User: Which surface of the putative O-methyltransferase MdmC from Brochothrix does this 71-residue minibinder cover?

Target: MSEFNLTKKYIEETCSYEPDFFNQIRDSIIAAGINEMSIDADSAQFLRVLLKTTGAKNVLELGTLGGYSAILFASIIPATGHVTTIDNDVRYQPLSQGNAEKTGYKDKITFICNDGLKAMEQLASEGATFDFFFIDAAKNSYINYYEWALSMAKPGAMIVADNTLWKGEVPDPDKTSNPIRAMRRFNEYVSQDERVDVIITTTGDGMTLARVK

Starting binder: ASLAEFMKKYEKKLAKIYKDYGDNYNVDDDDDDFEIYENLSAEDKKKANKKIRLLEKARVEEARRLAKEAQ

Here is the predicted structure of the unmutated complex.
Amino acid sequence: MSEFNLTKKYIEETCSYEPDFFNQIRDSIIAAGINEMSIDADSAQFLRVLLKTTGAKNVLELGTLGGYSAILFASIIPATGHVTTIDNDVRYQPLSQGNAEKTGYKDKITFICNDGLKAMEQLASEGATFDFFFIDAAKNSYINYYEWALSMAKPGAMIVADNTLWKGEVPDPDKTSNPIRAMRRFNEYVSQDERVDVIITTTGDGMTLARVK
Amino acid sequence: ASLAEFMKKYEKKLAKIYKDYGDNYNVDDDDDDFEIYENLSAEDKKKANKKIRLLEKARVEEARRLAKEAQ
Repeated sequence: MSEFNLTKKYIEETCSYEPDFFNQIRDSIIAAGINEMSIDADSAQFLRVLLKTTGAKNVLELGTLGGYSAILFASIIPATGHVTTIDNDVRYQPLSQGNAEKTGYKDKITFICNDGLKAMEQLASEGATFDFFFIDAAKNSYINYYEWALSMAKPGAMIVADNTLWKGEVPDPDKTSNPIRAMRRFNEYVSQDERVDVIITTTGDGMTLARVK
Repeated sequence: ASLAEFMKKYEKKLAKIYKDYGDNYNVDDDDDDFEIYENLSAEDKKKANKKIRLLEKARVEEARRLAKEAQ
């Protein structure tokens, strides 16, 4: 087992316990015949601590899938908080909404089935603002999602982009696929942006964190 | 590898994203702008990122303005 895999396993076993319901979300996706792509337990625990530390109340997510992260965020934010989650794949709507109903968090979550950029444009036109963003959708559009997020961000908001290291492939100069090149460009773009404070972490498949000044 | 060539391709891709974004999150496979970007000098990458930022910000601001006028 590689050193990376040993470290990830140690973290998951030591401090990344999942309530049983989150495993049921994973099972519901598998039972629907869909690839299970929810965040892993170590990423979930990282986001739990991060979200609590920021005190964020209003979360925008791109990439709902079966509702794992949306429900995670809903379980963490204050009772006055809200999660808005966007996915353009209609197959996920009954899964994510059904999972949210089973946990009792459905009233804290708004589900939008639409193209991510179209949904963000509509939310911005309604005067929506958010203090925490989770970007986990089309990789070629990460710069576009990021700019829309900035337009709706409160000062001090956190923008989190998932999968930005692709299990170490992004830093490998021999990896030249378009999604990998898109992540390199995104990481450089955000890292040069004076409007934010930036870090890239190795949690999960890599996360780029941008705190809006 | 030229900054102007990259910016021309990027602007064309950006226009396609906002024209066709109801079709899917994936842009067409004509993504050679990623390769052109990666072959730019470090200085030209910085210039490219500044130009990208101006284009993206302007598009977001225009879209928000048009949406408010329609309300």

Expert: A mostly helical face. The binder's acidic second helix meets the target's Arg181, Arg184 and Arg185, its third helix crosses the target's Tyr189 and Trp148, and its first adds aromatic contacts. All structures and binding changes here are computed predictions, not measurements.

User: Does the K45R variant gain or lose affinity?

Expert: It gains predicted affinity and becomes the parent, the design that further mutations build on. In helix 3, Lys45 only grazes the target's Glu188 and Gln192. Arginine lies against Glu188 and forms a salt bridge, probably helped by its longer reach.

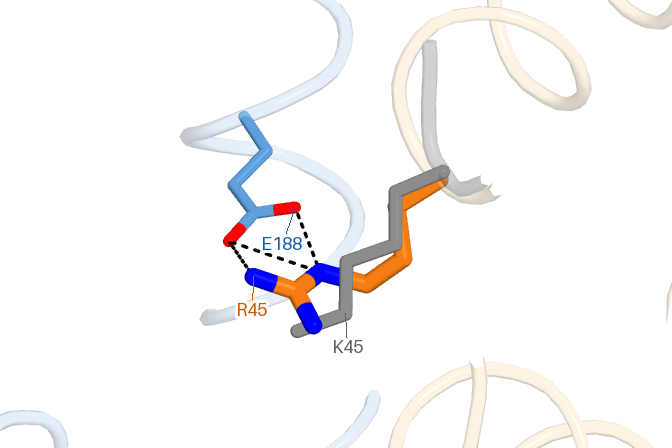
K45R, with the old side chain gray, the new one orange and the target's Glu188 blue. In every panel, a dashed line is a polar contact in that particular model; some don't hold up in repeat predictions, and the text doesn't count them.

User: Would Y37E compromise the binder's hold?

Expert: Yes, the predicted hold weakens greatly. Tyr37 in helix 2 rests on the target's Arg185 and hydrogen-bonds to its Glu188. The variant has no reliable pose, but glutamate plausibly sacrifices ring packing and repels Glu188.

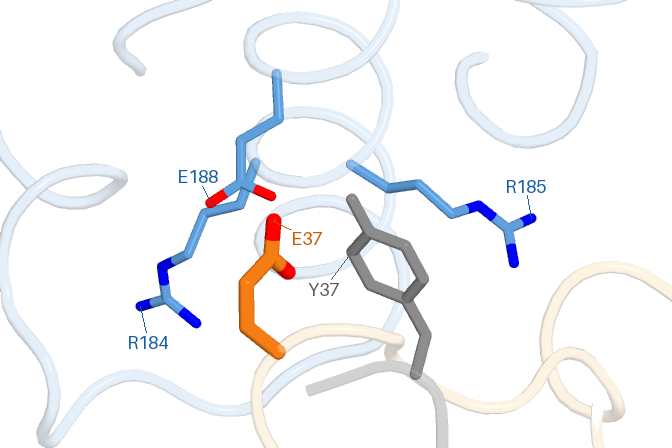
Y37E overlaid on the parent's pose, near target Arg184, Arg185 and Glu188.

User: Does Y18V+G22Y+R53Q help or hurt?

Expert: It hurts predicted binding badly. In the parent, Tyr18 in helix 1 hydrogen-bonds to target Trp148, loop residue Gly22 brushes target Asp115, and Arg53 in helix 3 contacts target Tyr189, Asp193 and Arg195. The variant cannot be placed confidently, so the cause stays open.

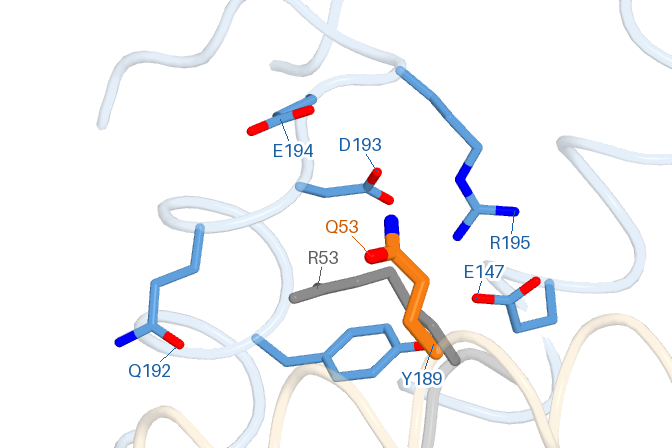
R53Q overlaid on the parent's pose, near target Tyr189, Asp193 and Arg195.

User: Does R45N+A63H+R64S bind more tightly or more loosely than the parent?

Expert: Far more loosely, by prediction, with an uncertain pose. Along helix 3, asparagine cannot keep the salt bridge to target Glu188, histidine may crowd target Trp148 where alanine fits, and serine probably cannot reproduce Arg64's hydrogen bonds to target Ser151.

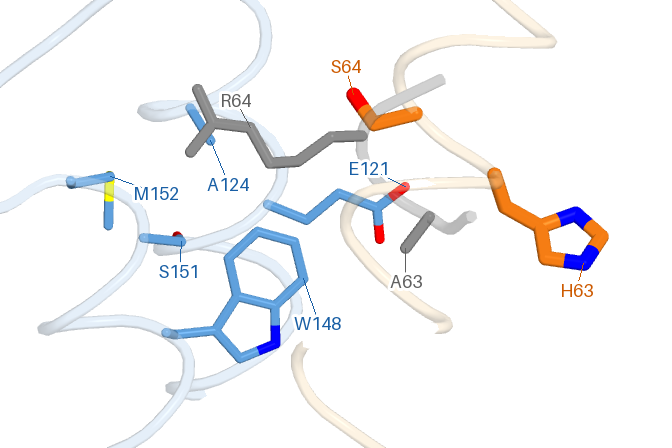
A63H and R64S overlaid on the parent's pose, near target Trp148 and Ser151.

User: What does Y18W+Y37D+A63H do to affinity?

Expert: It sharply reduces predicted affinity, leaving no dependable pose. Binder Tyr18 and Ala63 both touch target Trp148, so enlarging them may overfill that space, while Asp37 could bring a like charge toward target Glu188.

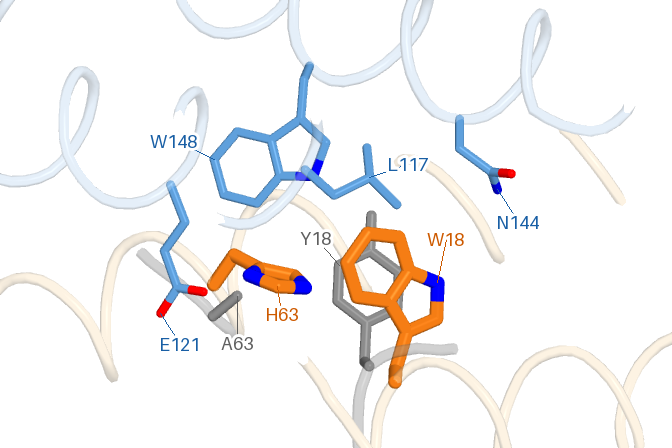
A63H and Y18W overlaid on the parent's pose, near target Glu121 and Trp148.

User: True or false: D31E+Y37M+E56D binds less tightly than the parent.

Expert: True, much less tightly as modelled. The binder's loop residue Asp31 hydrogen-bonds to target Asn178, and Glu56 in helix 3 to target Asn144. The new contacts are unresolved, but changing these acids' lengths could break both bonds, and methionine lacks Tyr37's ring and hydroxyl.

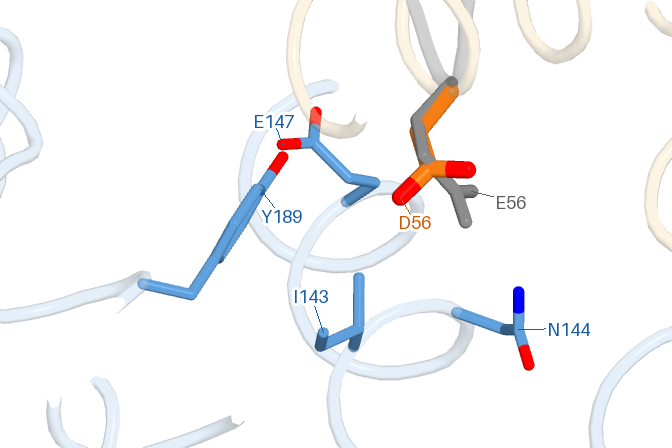
E56D overlaid on the parent's pose, near target Ile143, Asn144 and Glu147.

User: Does D33W gain or lose affinity?

Expert: It loses predicted affinity. Asp33 in helix 2 forms a salt bridge with target Arg185, whereas tryptophan only leans on it, and binder Glu56 also leaves target Ile143. Charge seems more useful here than bulk.

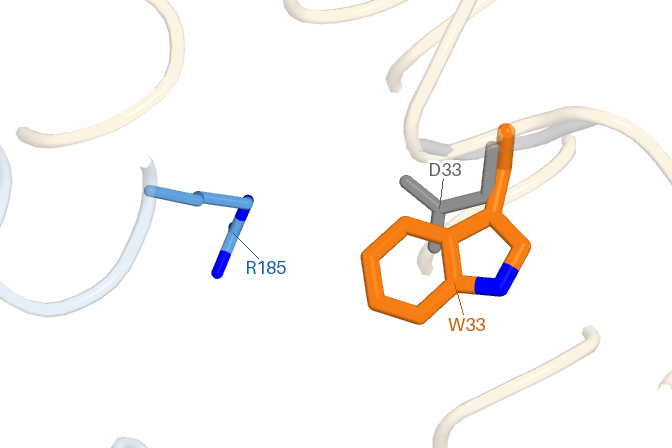
D33W beside target Arg185.

User: Would Y25F+Y37D+I52L compromise the hold?

Expert: Yes, severely in the prediction, with no trustworthy pose. The binder's loop residue Tyr25 has no steady partner, and Ile52 in helix 3 sits against target Tyr189. Asp37 is a plausible culprit, given Y37E, but is not isolated here.

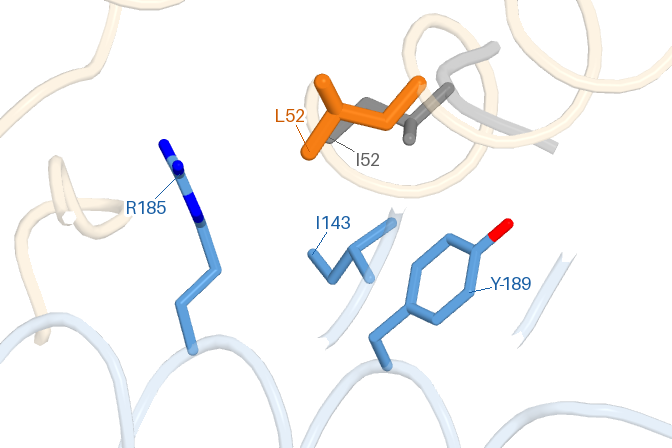
I52L overlaid on the parent's pose, near target Ile143 and Tyr189.

User: Does Y25V+D31H+E38D help or hurt?

Expert: It hurts predicted binding. Glu38 in helix 2 bridges target Arg181 and Arg184, while the shorter aspartate reaches only Arg181. Binder His31 loses the hydrogen bond to target Asn178, and Val25 stays unengaged. Binder Asp33's salt bridge also disappears, so several losses may add up.

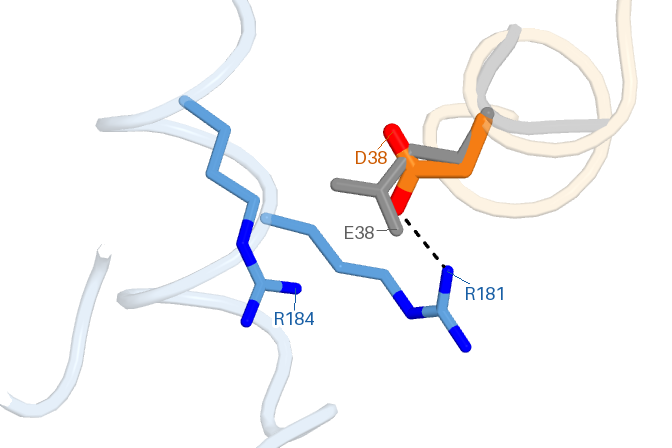
E38D beside target Arg181 and Arg184.

User: Does Y25F+F34D+E56K bind more tightly or more loosely?

Expert: More loosely, as computed. Phe34 in helix 2 nestles among target Asn140, Asn178, Arg181, Ala182 and Arg185; aspartate keeps Arg181 and forms a salt bridge with Arg185. Binder Lys56 retains target Asn144 and Glu147 but loses Ile143, and Phe25 finds no lasting contact. Binder Tyr18 also stops packing against target Trp148, so lost packing may outweigh the new bridge.

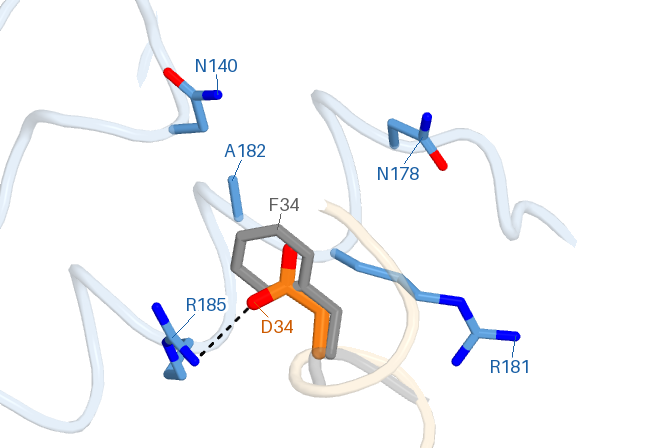
F34D beside target Arg181, Ala182 and Arg185.

User: What does R45K+E56R+A67E do to affinity?

Expert: Predicted affinity falls steeply, and the pose is unreliable. Lys45 undoes the earlier gain, and Arg56 may fit poorly beside target Asn144. Ala67 in helix 3 skims target Glu121 and Ser125, where another acid could be repelled.

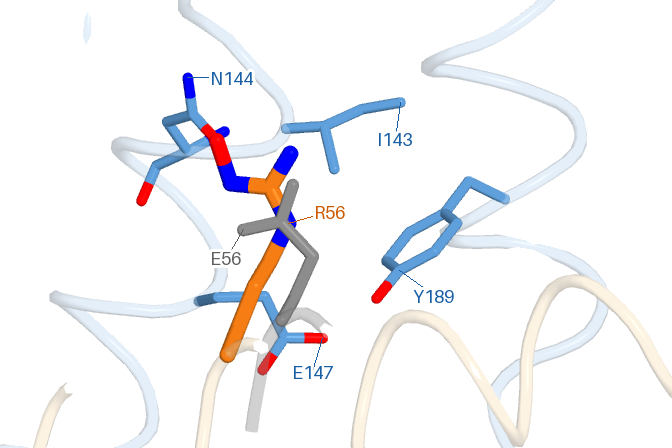
E56R beside target Ile143, Asn144 and Glu147.

User: True or false: Y21F+N49R+R64E binds less tightly.

Expert: True; predicted binding is far weaker. All three original side chains make hydrogen bonds: loop residue Tyr21 to target Glu121, and Asn49 and Arg64 in helix 3 to target Gln192 and Ser151. No clear pose emerges, but phenylalanine lacks the needed hydroxyl, and the other mutations alter both reach and charge.

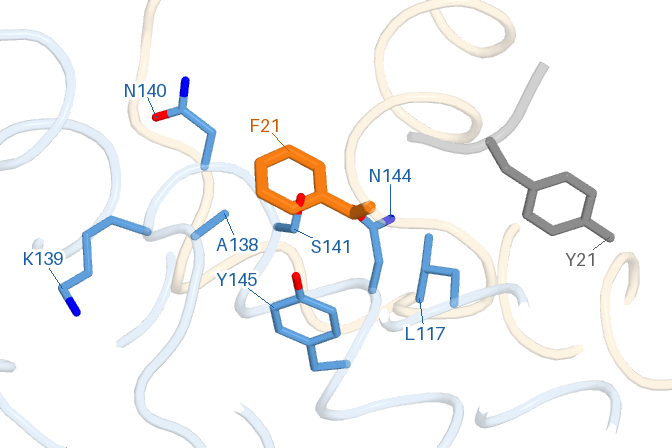
Y21F overlaid on the parent's pose, near target Leu117, Asn140 and Asn144.

User: Does Y25T+R53D+V60W gain or lose affinity?

Expert: It loses much of its predicted affinity, and its placement is doubtful. Binder Asp53 probably forfeits arginine's hydrogen bond to the target's Tyr189 backbone and repels its Asp193. Tryptophan may be too large where Val60 in helix 3 meets target Glu147 and Trp148. Binder Tyr25 has no stable contact to lose.

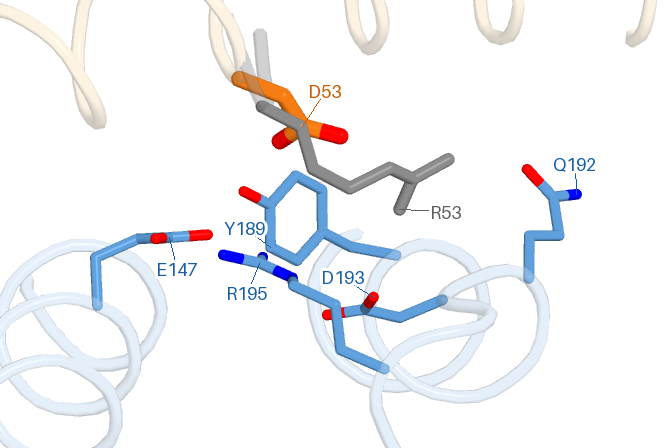
R53D overlaid on the parent's pose, near target Tyr189, Asp193 and Arg195.

User: Would G22K compromise the hold?

Expert: Yes, the modelled hold is far weaker. Binder Gly22 brushes target Asp115; with lysine the pose shifts, and it grazes target Asn144 instead. Binder Tyr10 and Asp33 lose their contacts with target Arg185, and binder Phe34 leaves target Asn178. The loop may need glycine's small size or backbone freedom.

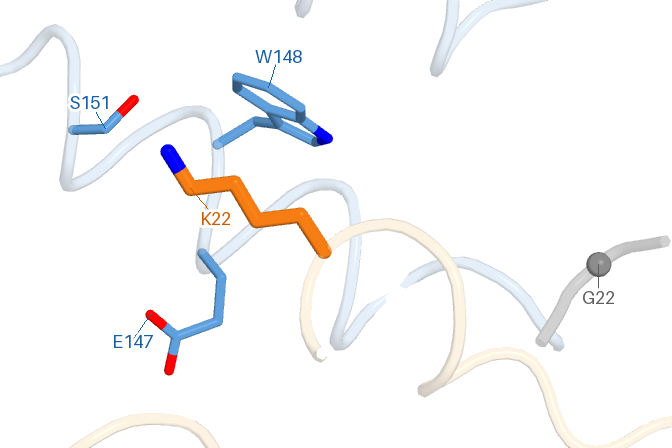
G22K with the parent overlaid on the new pose, near target Glu147, Trp148 and Ser151.

User: Does Y10D help or hurt?

Expert: It greatly hurts predicted binding, with no convincing pose. Tyr10 in helix 1 lies against target Arg185. Aspartate offers the opposite charge to arginine, but apparently cannot replace the ring's reach and packing.

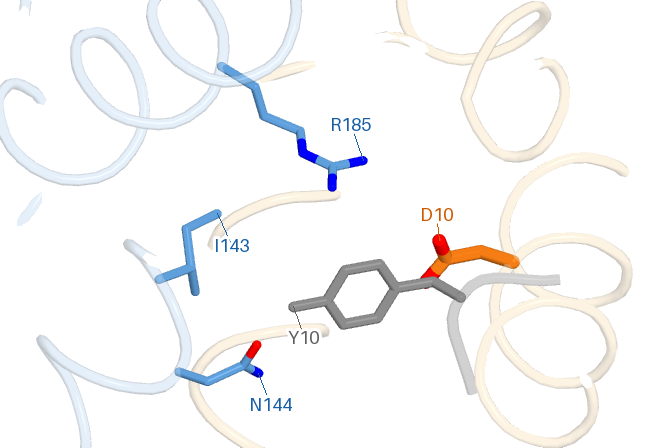
Y10D overlaid on the parent's pose, near target Ile143, Asn144 and Arg185.

User: Does R45Y+I52K+R64F bind more tightly or more loosely?

Expert: Much looser binding is expected. Although the pose is unsettled, replacing these arginines should remove the salt bridge to target Glu188 and the hydrogen bonds to target Ser151. Lysine also puts a charge where isoleucine meets target Tyr189.

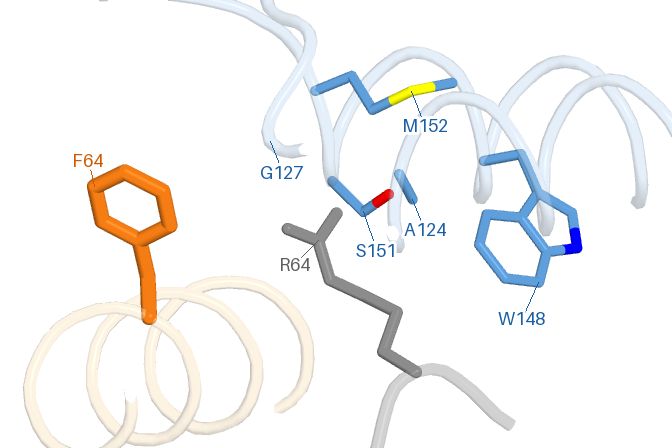
R64F overlaid on the parent's pose, near target Ala124, Trp148 and Ser151.

User: What does F34D+I36M+E56F do to affinity?

Expert: It raises predicted affinity, making this the new parent. Binder Asp34 gives up some packing but touches target Arg181 and Ala182 and bridges to Arg185. Binder Phe56 rests on target Asn144 and Glu147, perhaps relieving repulsion between acids, while Met36 in helix 2, like isoleucine, has no steady partner.

Elsewhere, binder Tyr18 gains a hydrogen bond to target Asn144 and binder Glu35 a salt bridge to target Arg181, although binder Arg64 loses one bond to target Ser151. F34D also appears in a weaker variant, so credit belongs to the combination.

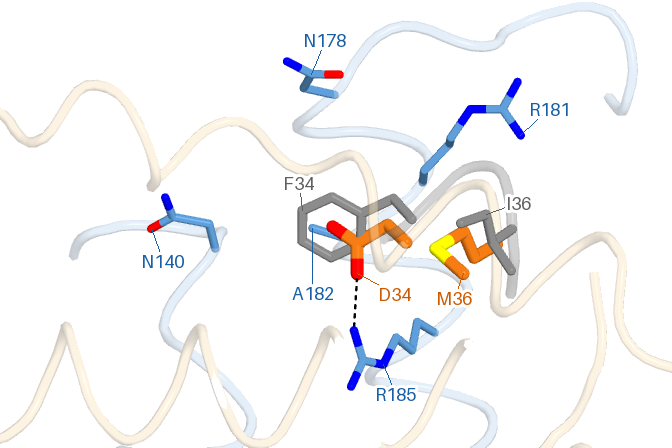
F34D and I36M, with target Arg181, Ala182 and Arg185.

User: True or false: Y18Q+Y37F+F56D binds less tightly than this parent.

Expert: True, far less tightly by prediction, with no secure pose. Glutamine may not match Tyr18's contacts with target Asn144 and Trp148, Phe37 lacks the hydroxyl for target Glu188, and Asp56 returns an acid beside target Glu147.

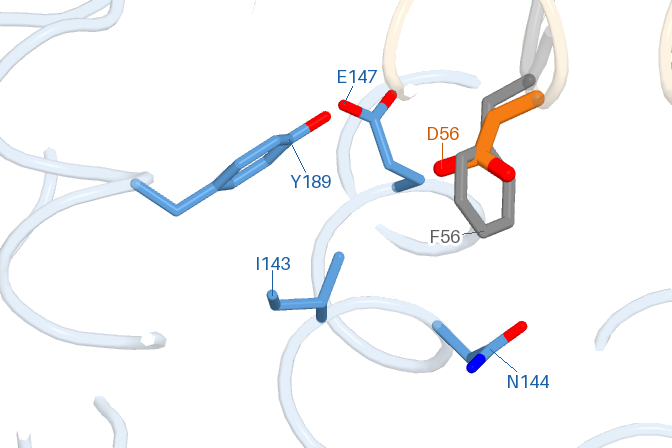
F56D overlaid on the parent's pose, near target Asn144 and Glu147.

User: Which design is best overall?

Expert: F34D+I36M+K45R+E56F, predicted to bind far better than the start, with a confident interface.

Final binder: ASLAEFMKKYEKKLAKIYKDYGDNYNVDDDDDDDEMYENLSAEDRKKANKKIRLLFKARVEEARRLAKEAQ

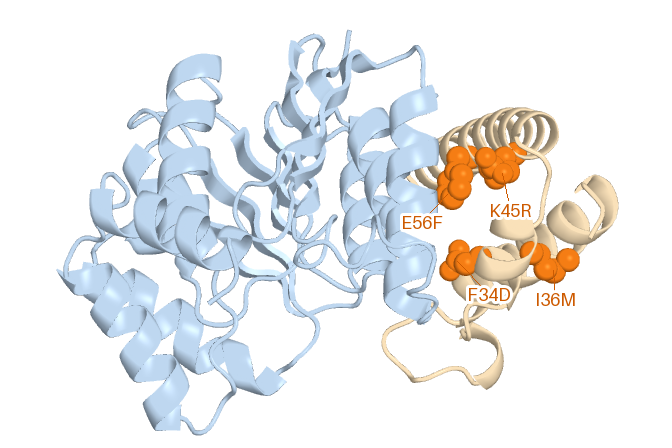
The final complex, with the target pale blue, the binder pale orange and the mutated side chains as orange spheres.

User: What does this target want from a binder?

Expert: The predictions favor acids at binder positions 33, 34, 35 and 38 facing the target's arginines, with binder Tyr10 and Tyr37 against target Arg185 and binder Arg45 paired with target Glu188. Single mutations support positions 10, 33, 37 and 45, along with glycine at 22.

Less directly, they favor hydrogen-bonding tyrosines at binder positions 18 and 21, arginines at 53 and 64, phenylalanine at 56, and compact nonpolar side chains at 52, 60 and 63. They disfavor acids replacing the tyrosines at 10 and 37, bulk replacing the salt bridge at 33, lysine at 22 and, more tentatively, crowding around the target's Trp148.